# Designing a minibinder against the RsbRD N-terminal domain

An exposed hydrophobic surface is worth covering, but polar groups buried along with it must find new partners for the water they lose. That was the problem posed by this RsbT co-antagonist RsbRD N-terminal domain-containing protein from Desulfonauticus, whose site mixed phenylalanines and aliphatic side chains with polar and charged ones. All structures and binding outcomes here were computed, not measured.

Target sequence: MKFYSLLKEKKKSILNEWFDDLLSSYPEESAQFFRSNPNQFTNPVGNTFRLNLEKIFDELLCEKCSEKLPEYVDGIVRIRSLQSFAPSMALIFVFSLKKVVWQNLRSEIKKYNLYEEYYTFVNKLDELIGLAFDLYMQCREQIWSQKANYMNSRVHKLLERAGLIKEVGEL

Starting 63-residue binder: GKRKVEVEKIGRFYKIKVEKDGKELPALFPKPKDLEEDDPIFPMFLELNVELLEKPFEELEKQ

Co-folded model of the target and the binder:
């Protein structure tokens, strides 16, 4: 189909812009660090972002997404949820792809009248947003559980030191 | 077997070094906003970043 052939043709440009847009949520120093690639061991987060964005993009080119798509999305979402982003900011990278695709293909979409194909593609992104939200919520649940366990452990130790409870075992 | 993990704060970065089976994988991770080493979620941050370091190391051994 013409639209997906254009996506494949512009893949490198789209992925570079998508990556830069994801990095725009970080302070300049961090963004430049993630953008750099002096070797694969000094920039694992930036490498993970690039690899997973490419894997997600390739899945979106297929008529039927594979069972690996959640894994690729989770690889980005886990990192961002631990970086203290609000849900909207942690997931904004999924929303931004439609803008990046429009900016790269708007002339061809107009020339070849591919508005319906673009709309269908945007609907695939809506489904991806739902998946990313579910994965984000799983990450937040784990974070909240860790905070609750930490608080419970600290309160228990304070009560022991004050003599209000006895040491009954290990936490 | 077991791995050793060392963390050092260097400016706006955490330097995380993973030593496993005599090999060392040091990397710099930009410090997340408002995440300090005494934060209860710091162990989760550390675990994730160690996981990211180990993946490239495992792939090198296969080559």
């Amino acid at each position: 189909m013409k639209f997906y052939s254009l996506l494949k043709e512009k893949k490198k440009s789209i992925l570079n812009e998508w990556f830069d847009d994801l990095l725009s949520s970080y302070p300049e120093e961090s963004a430049q660090f993630f953008r750099s690639n002096p070797n694969q061991f000094t920039n694992p987060v930036g490498n993970t972002f690039r690899l997973n964005l490419e894997k997600i993009f390739d899945e979106l080119l297929c008529e039927k997404c594979s069972e690996k798509l959640p894994e690729y999305v989770d690889g980005i979402v886990r990192i961002r949820s631990l970086q203290s982003f609000a849900p909207s900011m942690a997931l904004i990278f999924v929303f931004s792809l439609k803008k990046v695709v429009w900016q790269n293909l708007r002339s061809e979409i107009k020339k070849y009248n591919l508005y319906e194909e673009y709309y269908t593609f945007v609907n695939k992104l809506d489904e991806l947003i739902g998946l990313a939200f579910d994965l984000y919520m799983q990450c937040r649940e784990q974070i909240w559980s860790q905070k609750a366990n930490y608080m419970n452990s600290r309160v228990h130790k304070l009560l022991e030191r004050a003599g209000l409870i006895k040491e009954v075992g290990e936490l | 077997g077991k791995r050793k993990v060392e963390v050092e704060k260097i400016g706006r970065f955490y330097k995380i070094k993973v030593e496993k089976d005599g090999k060392e994988l040091p990397a710099l991770f930009p410090k997340p906003k408002d995440l300090e080493e005494d934060d209860p979620i710091f162990p989760m941050f550390l675990e994730l970043n160690v996981e990211l370091l180990e993946k490239p190391f495992e792939e090198l051994e296969k080559q």

Each variant was made from, and compared with, the best design so far, called the parent sequence.

## 1. Binder positions 27, 33 and 40

The swaps were alanine 27 to leucine, lysine 33 to tyrosine and proline 40 to leucine. Ala27 had rested on target Thr42 and Pro44, and Lys33 had grazed Ser84. Pro40 had met target Tyr150 and hydrogen-bonded through its backbone to Gln146.

Predicted binding fell, and the parent sequence stayed. No reliable pose emerged. Crowding at 27 or lost proline rigidity could have contributed, but neither was isolated.

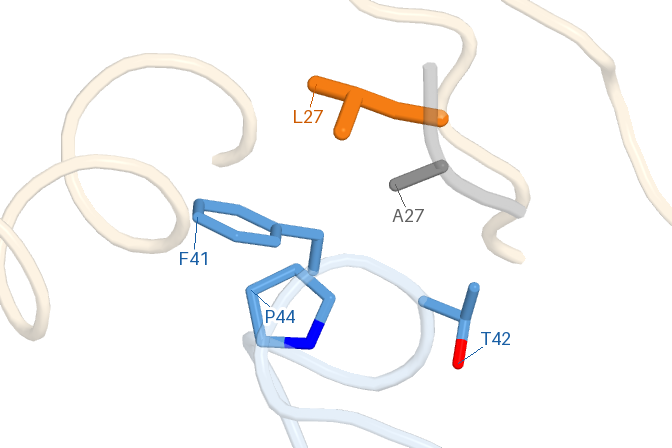
Alanine 27 to leucine, overlaid on the parent pose near target Phe41, Thr42 and Pro44, with the old side chain gray, the new one orange and target residues blue. Each close-up shows one of several predicted models, with close polar atoms joined by dashes; some don't hold up in repeat predictions, and the text doesn't count them.

## 2. Binder positions 25, 34 and 53

This variant changed leucine 25 to valine, aspartate 34 to asparagine and leucine 53 to alanine. Leu25 had lain against target Phe41 and Leu53 against Pro44, while Asp34 had no lasting partner.

Carrying these swaps, the binder was predicted to be far stronger, and it became the parent sequence. Ala53 still met target Pro44, Val25 brushed Thr42 and Asn34 brushed Ser84. Binder Phe29 and Pro56 actually lost contacts, so the contacts did not explain the gain.

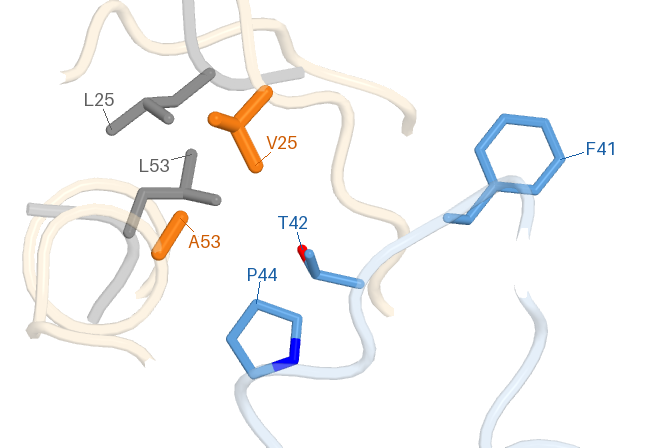
Leucine 53 to alanine and leucine 25 to valine, with target Phe41, Thr42 and Pro44.

## 3. Binder position 27

The swap was alanine 27 to valine, on a strand where the alanine touched target Pro44.

The model made this a looser partner for the target, and the swap was dropped. Val27 still touched Pro44, and binder Arg12 reached target Glu29. The space beside the proline may have suited a methyl group better than a branched side chain.

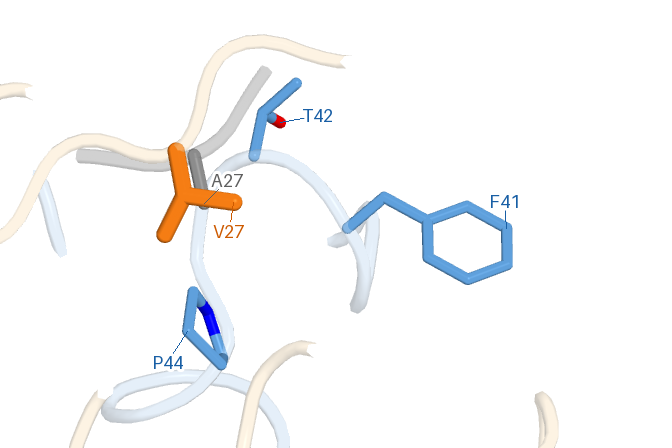
Alanine 27 to valine beside target Phe41, Thr42 and Pro44.

## 4. Binder position 48

On the binder's helix, leucine 48 went to histidine. The leucine had sat against target Arg78, Ile79 and Leu82.

According to the model, this likely had little effect on binding, so the parent sequence stood. His48 kept the same neighbors, although binder Pro40 lost its hydrogen bond to target Gln146. A largely uncharged ring could apparently cover this patch about as well as leucine.

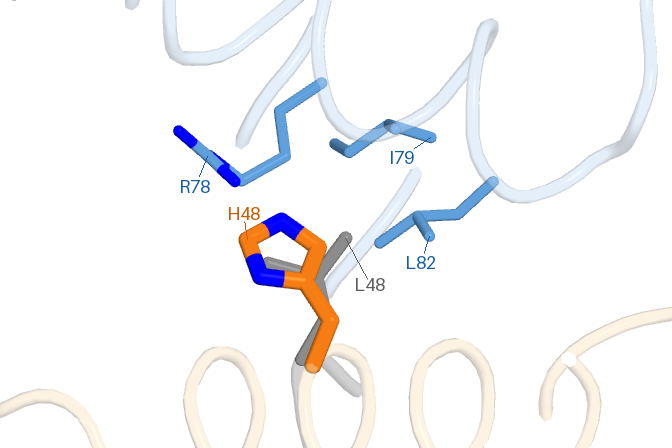
Leucine 48 to histidine among target Arg78, Ile79 and Leu82.

## 5. Binder position 33

Lysine 33 to glutamate reversed the charge of a loop residue with no persistent target contact.

The variant roughly kept its predicted affinity and was not adopted. Glu33 touched target Pro27, and binder Arg12 touched Glu29, but these peripheral contacts evidently added little here.

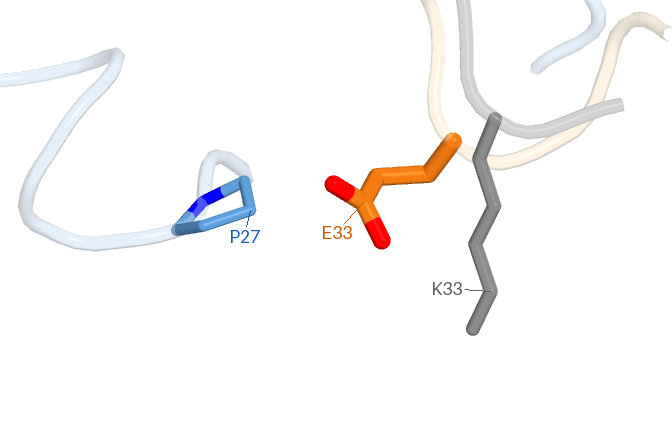
Lysine 33 to glutamate near target Pro27.

## 6. Binder position 15

The swap was lysine 15 to tyrosine, on a strand where the lysine leaned on target Phe41.

The affinity prediction pointed down, and lysine stayed. Tyr15 made no stable contact. Binder Pro56 and Leu60 moved against target Phe41, while Ala53 left Pro44. Lysine's flexible carbon chain may have reached a surface that the stiffer ring could not.

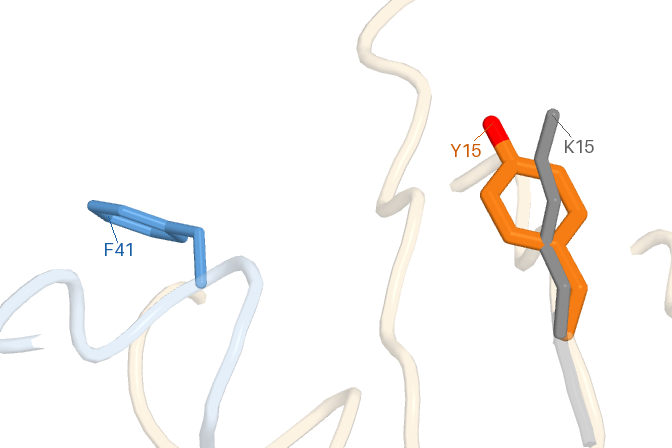
Lysine 15 to tyrosine near target Phe41.

## 7. Binder positions 12, 30 and 45

The swaps were arginine 12 to tyrosine, proline 30 to valine and phenylalanine 45 to methionine. Arg12 had skimmed target Pro27 and Glu29, Pro30 had fitted against Ser30 and Phe34, and Phe45 had touched Leu82.

Computed binding dropped sharply, and none was kept. The complex could not be placed with confidence. Removing the proline ring from an aromatic surface was one plausible cause among several.

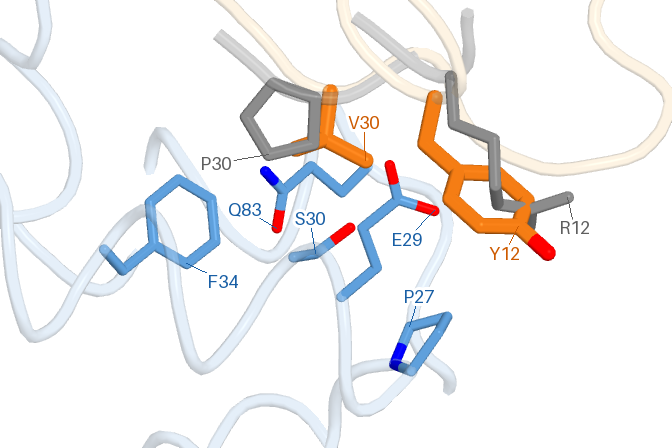
Arginine 12 to tyrosine and proline 30 to valine, with target Pro27, Glu29, Ser30, Phe34 and Gln83.

## 8. Binder positions 27, 41 and 63

This variant combined alanine 27 to serine, isoleucine 41 to tryptophan and glutamine 63 to tryptophan. Ala27 had contacted target Pro44, and Ile41 had contacted Ile143 and Lys147. The terminal Gln63 had no regular partner.

With these swaps, the binder was expected to be much weaker, and it was set aside. No dependable pose showed why. A hydroxyl beside target Pro44 or an oversized ring at binder position 41 could each have been costly.

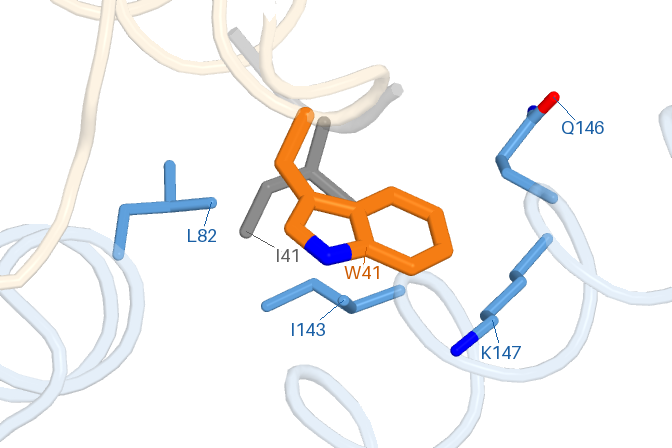
Isoleucine 41 to tryptophan near target Leu82, Ile143, Gln146 and Lys147.

## 9. Binder positions 28, 48 and 52

The swaps were leucine 28 to methionine, leucine 48 to phenylalanine and leucine 52 to alanine. Leu28 had touched target Phe33 and Phe41, with a backbone hydrogen bond to Thr42. Leu48 had covered target Arg78, Ile79 and Leu82, and Leu52 had met Thr48 and Ile79.

The target was predicted to find this a far looser partner, so the leucines stayed. The binding arrangement was uncertain. Reshaping so much hydrophobic surface at once probably spoiled the fit.

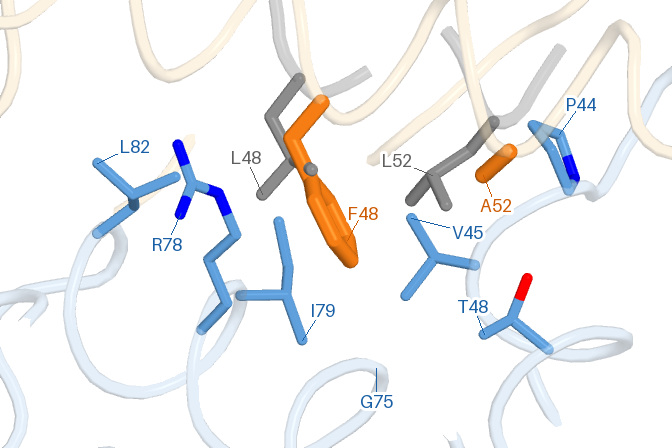
Leucine 48 to phenylalanine and leucine 52 to alanine, with target residues including Thr48, Arg78, Ile79 and Leu82.

## 10. Binder position 48

Leucine 48 to glutamate replaced the side chain lying on target Arg78, Ile79 and Leu82.

By the model's account, this greatly diminished binding, and it was discarded. No credible pose remained. Although the arginine offered an opposite charge, stripping water from a carboxylate beside Ile79 and Leu82 probably cost too much. Histidine, which can stay neutral, would have largely escaped that penalty.

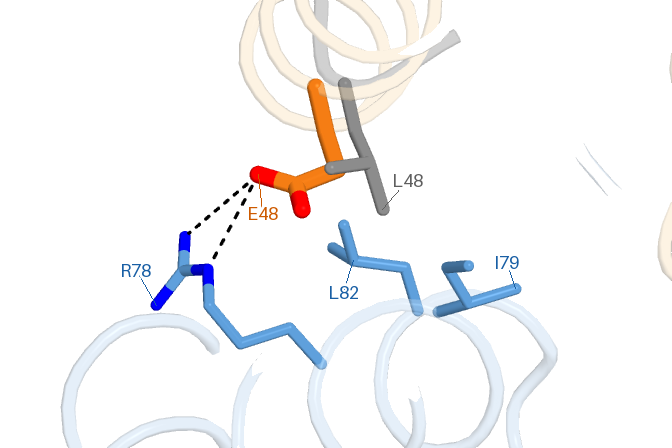
Leucine 48 to glutamate by target Arg78, Ile79 and Leu82.

## 11. Binder position 28

The swap was leucine 28 to isoleucine. The leucine had bridged target Phe33 and Phe41 while its backbone bonded to Thr42.

The variant held about the same predicted affinity, and leucine was retained. Ile28 lost target Phe41 but kept Phe33 and the backbone bond, and binder Pro30 gained Phe33. The isomer seemed to preserve the essentials.

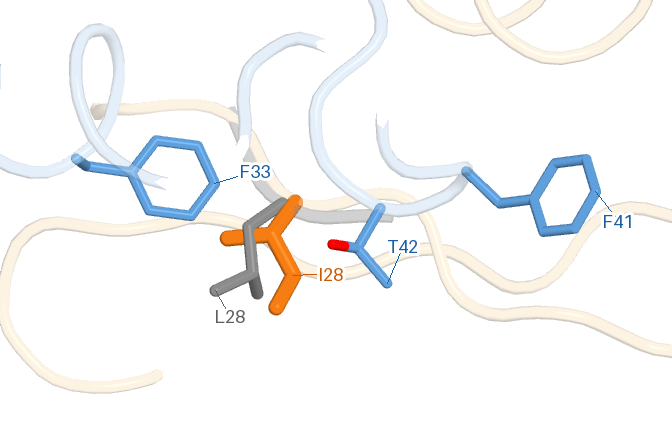
Leucine 28 to isoleucine with target Phe33, Phe41 and Thr42.

## 12. Binder positions 51, 52 and 57

The helix received glutamate 51 to leucine, leucine 52 to isoleucine and phenylalanine 57 to histidine. Glu51 had only grazed target Arg78, Leu52 had touched Thr48 and Ile79, and Phe57 had no consistent contact.

The affinity forecast was sharply down, and the parent sequence remained. Leu51 found no partner, and Ile52 exchanged target Thr48 for Pro44. His57 met target Phe41 and hydrogen-bonded to Gln40. New contacts thus did not guarantee improvement, and the cause of the loss was unclear.

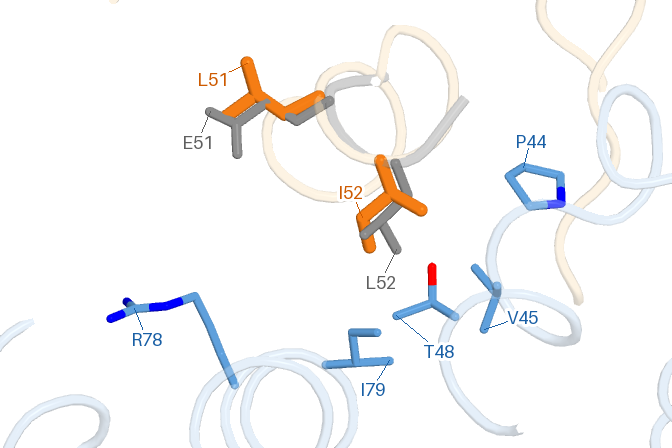
Leucine 52 to isoleucine and glutamate 51 to leucine, with target Pro44, Val45, Thr48, Arg78 and Ile79.

## 13. Binder positions 48, 56 and 57

The swaps were leucine 48 to histidine, proline 56 to tryptophan and phenylalanine 57 to leucine. Leu48 had covered target Arg78, Ile79 and Leu82, while the other two had not steadily engaged the target.

Modelled binding rose, and this variant became the parent sequence. His48 kept the leucine's contacts, and Leu57 stayed unengaged. Trp56 spread over target Phe41, Pro44, Asn47 and Leu51, hydrogen-bonding to Thr48 and the Pro44 backbone. Binder Phe29 regained target Pro44 and Val45. Tryptophan's broad ring and NH donor offered a plausible explanation, though that swap was never tested alone.

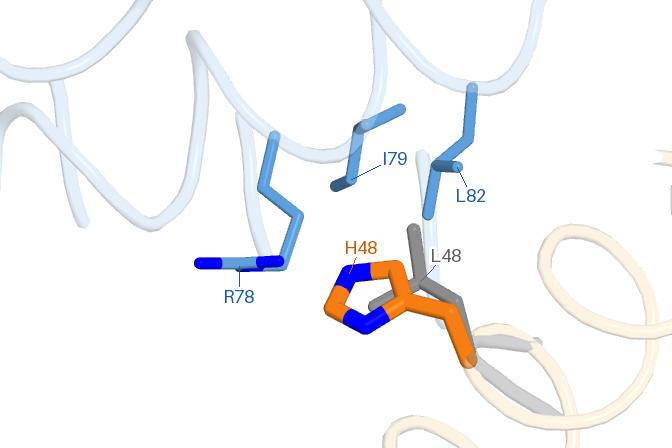
Leucine 48 to histidine against target Arg78, Ile79 and Leu82.

## 14. Binder position 33

Lysine 33 to glutamate was tried in the new parent sequence, where the lysine still lacked a steady contact.

Carrying this swap, the binder was now predicted to be stronger, and it was kept. Glu33 again touched target Pro27. Binder Val25 gained target Thr42, Pro26 formed a backbone hydrogen bond with it, and Leu28 gained Phe41, while Trp56 lost its bond to Pro44. The same swap had been neutral earlier, so its benefit apparently depended on the surrounding sequence, perhaps through a small shift in seating.

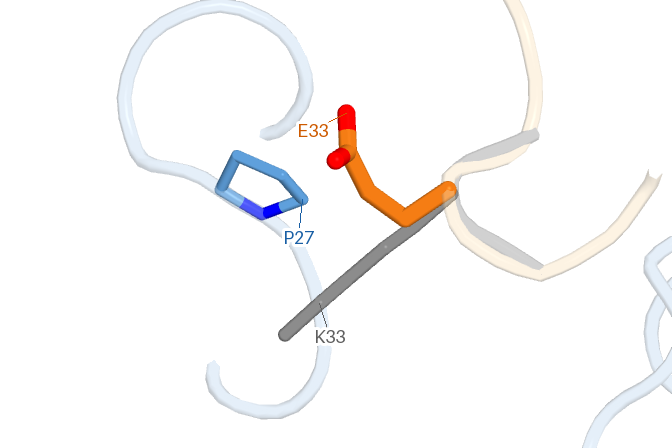
Lysine 33 to glutamate beside target Pro27.

## 15. Binder positions 13, 28 and 52

The swaps were phenylalanine 13 to tyrosine, leucine 28 to phenylalanine and leucine 52 to histidine. Phe13 and Leu28 had shared target Phe33, with Leu28 also engaging Phe41 and Thr42. Leu52 had rested on target Ile79.

The prediction was of a much looser partner, and the variant was dropped. No trustworthy pose was obtained. Added bulk around target Phe33 or polarity beside Ile79 might have been responsible.

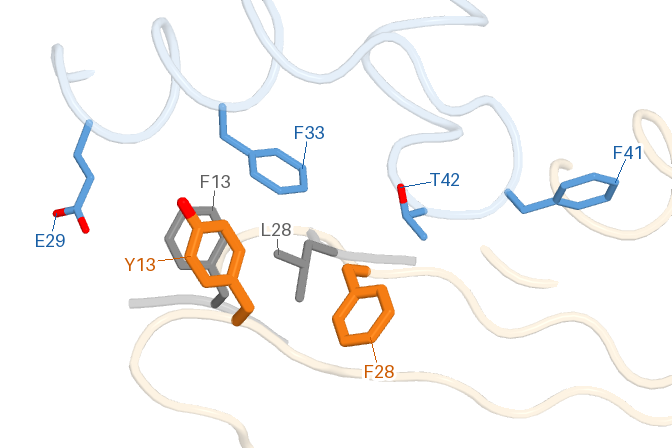
Leucine 28 to phenylalanine and phenylalanine 13 to tyrosine, with target Glu29, Phe33, Phe41 and Thr42.

## 16. Binder position 25

Valine 25 to leucine restored the starting residue where valine touched target Phe41 and Thr42.

The model indicated little effect on binding, so valine stayed. Leu25 kept both contacts, and binder Phe45 met target Leu82. This loop position appeared to accept either aliphatic side chain.

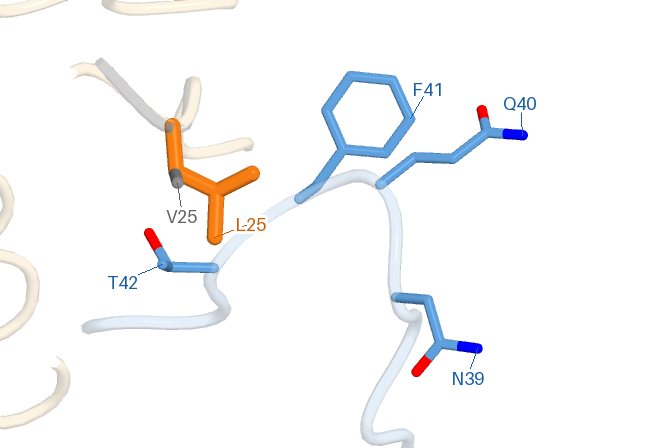
Valine 25 to leucine near target Asn39, Gln40, Phe41 and Thr42.

## What the predictions favored

The best design was variant 14, with a confidently modelled interface and far better predicted binding than the start. It carried Val25, Glu33, Asn34, His48, Ala53, Trp56 and Leu57.

Final sequence: GKRKVEVEKIGRFYKIKVEKDGKEVPALFPKPENLEEDDPIFPMFLEHNVELAEKWLEELEKQ

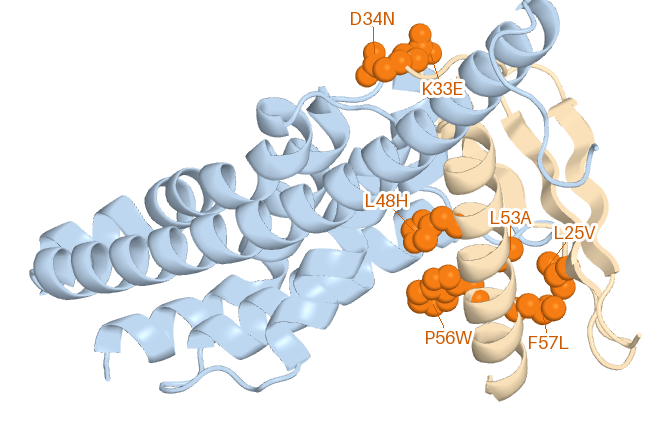
The final complex, with the target pale blue, the binder pale orange and side chains that differ from the start as orange spheres.

The predictions favored close-fitting nonpolar residues at binder positions 13 and 25 to 30, covering target Phe33, Phe34, Phe41, Pro44 and Val45, with backbone hydrogen bonds to Thr42. Alanine was preferred at 27, while 28 accepted leucine or isoleucine.

Along the binder's helix, Ile41, Met44 and Leu52 covered target Ile79, Leu82 and Ile143, and position 48 took leucine or histidine. The best design also placed Trp56 against target Pro44 and Leu51, hydrogen-bonded to Thr48. At the edges, binder Glu33 met target Pro27, Arg12 formed a salt bridge with Glu29, and the backbones of Asn34 and Pro40 bonded to Ser84 and Gln146, respectively.

The clearest things to avoid in the binder were glutamate at 48, valine at 27 and tyrosine at 15. Replacing Pro30, Pro40, Ile41 or Leu52 also accompanied predicted losses, but only in combination with other swaps.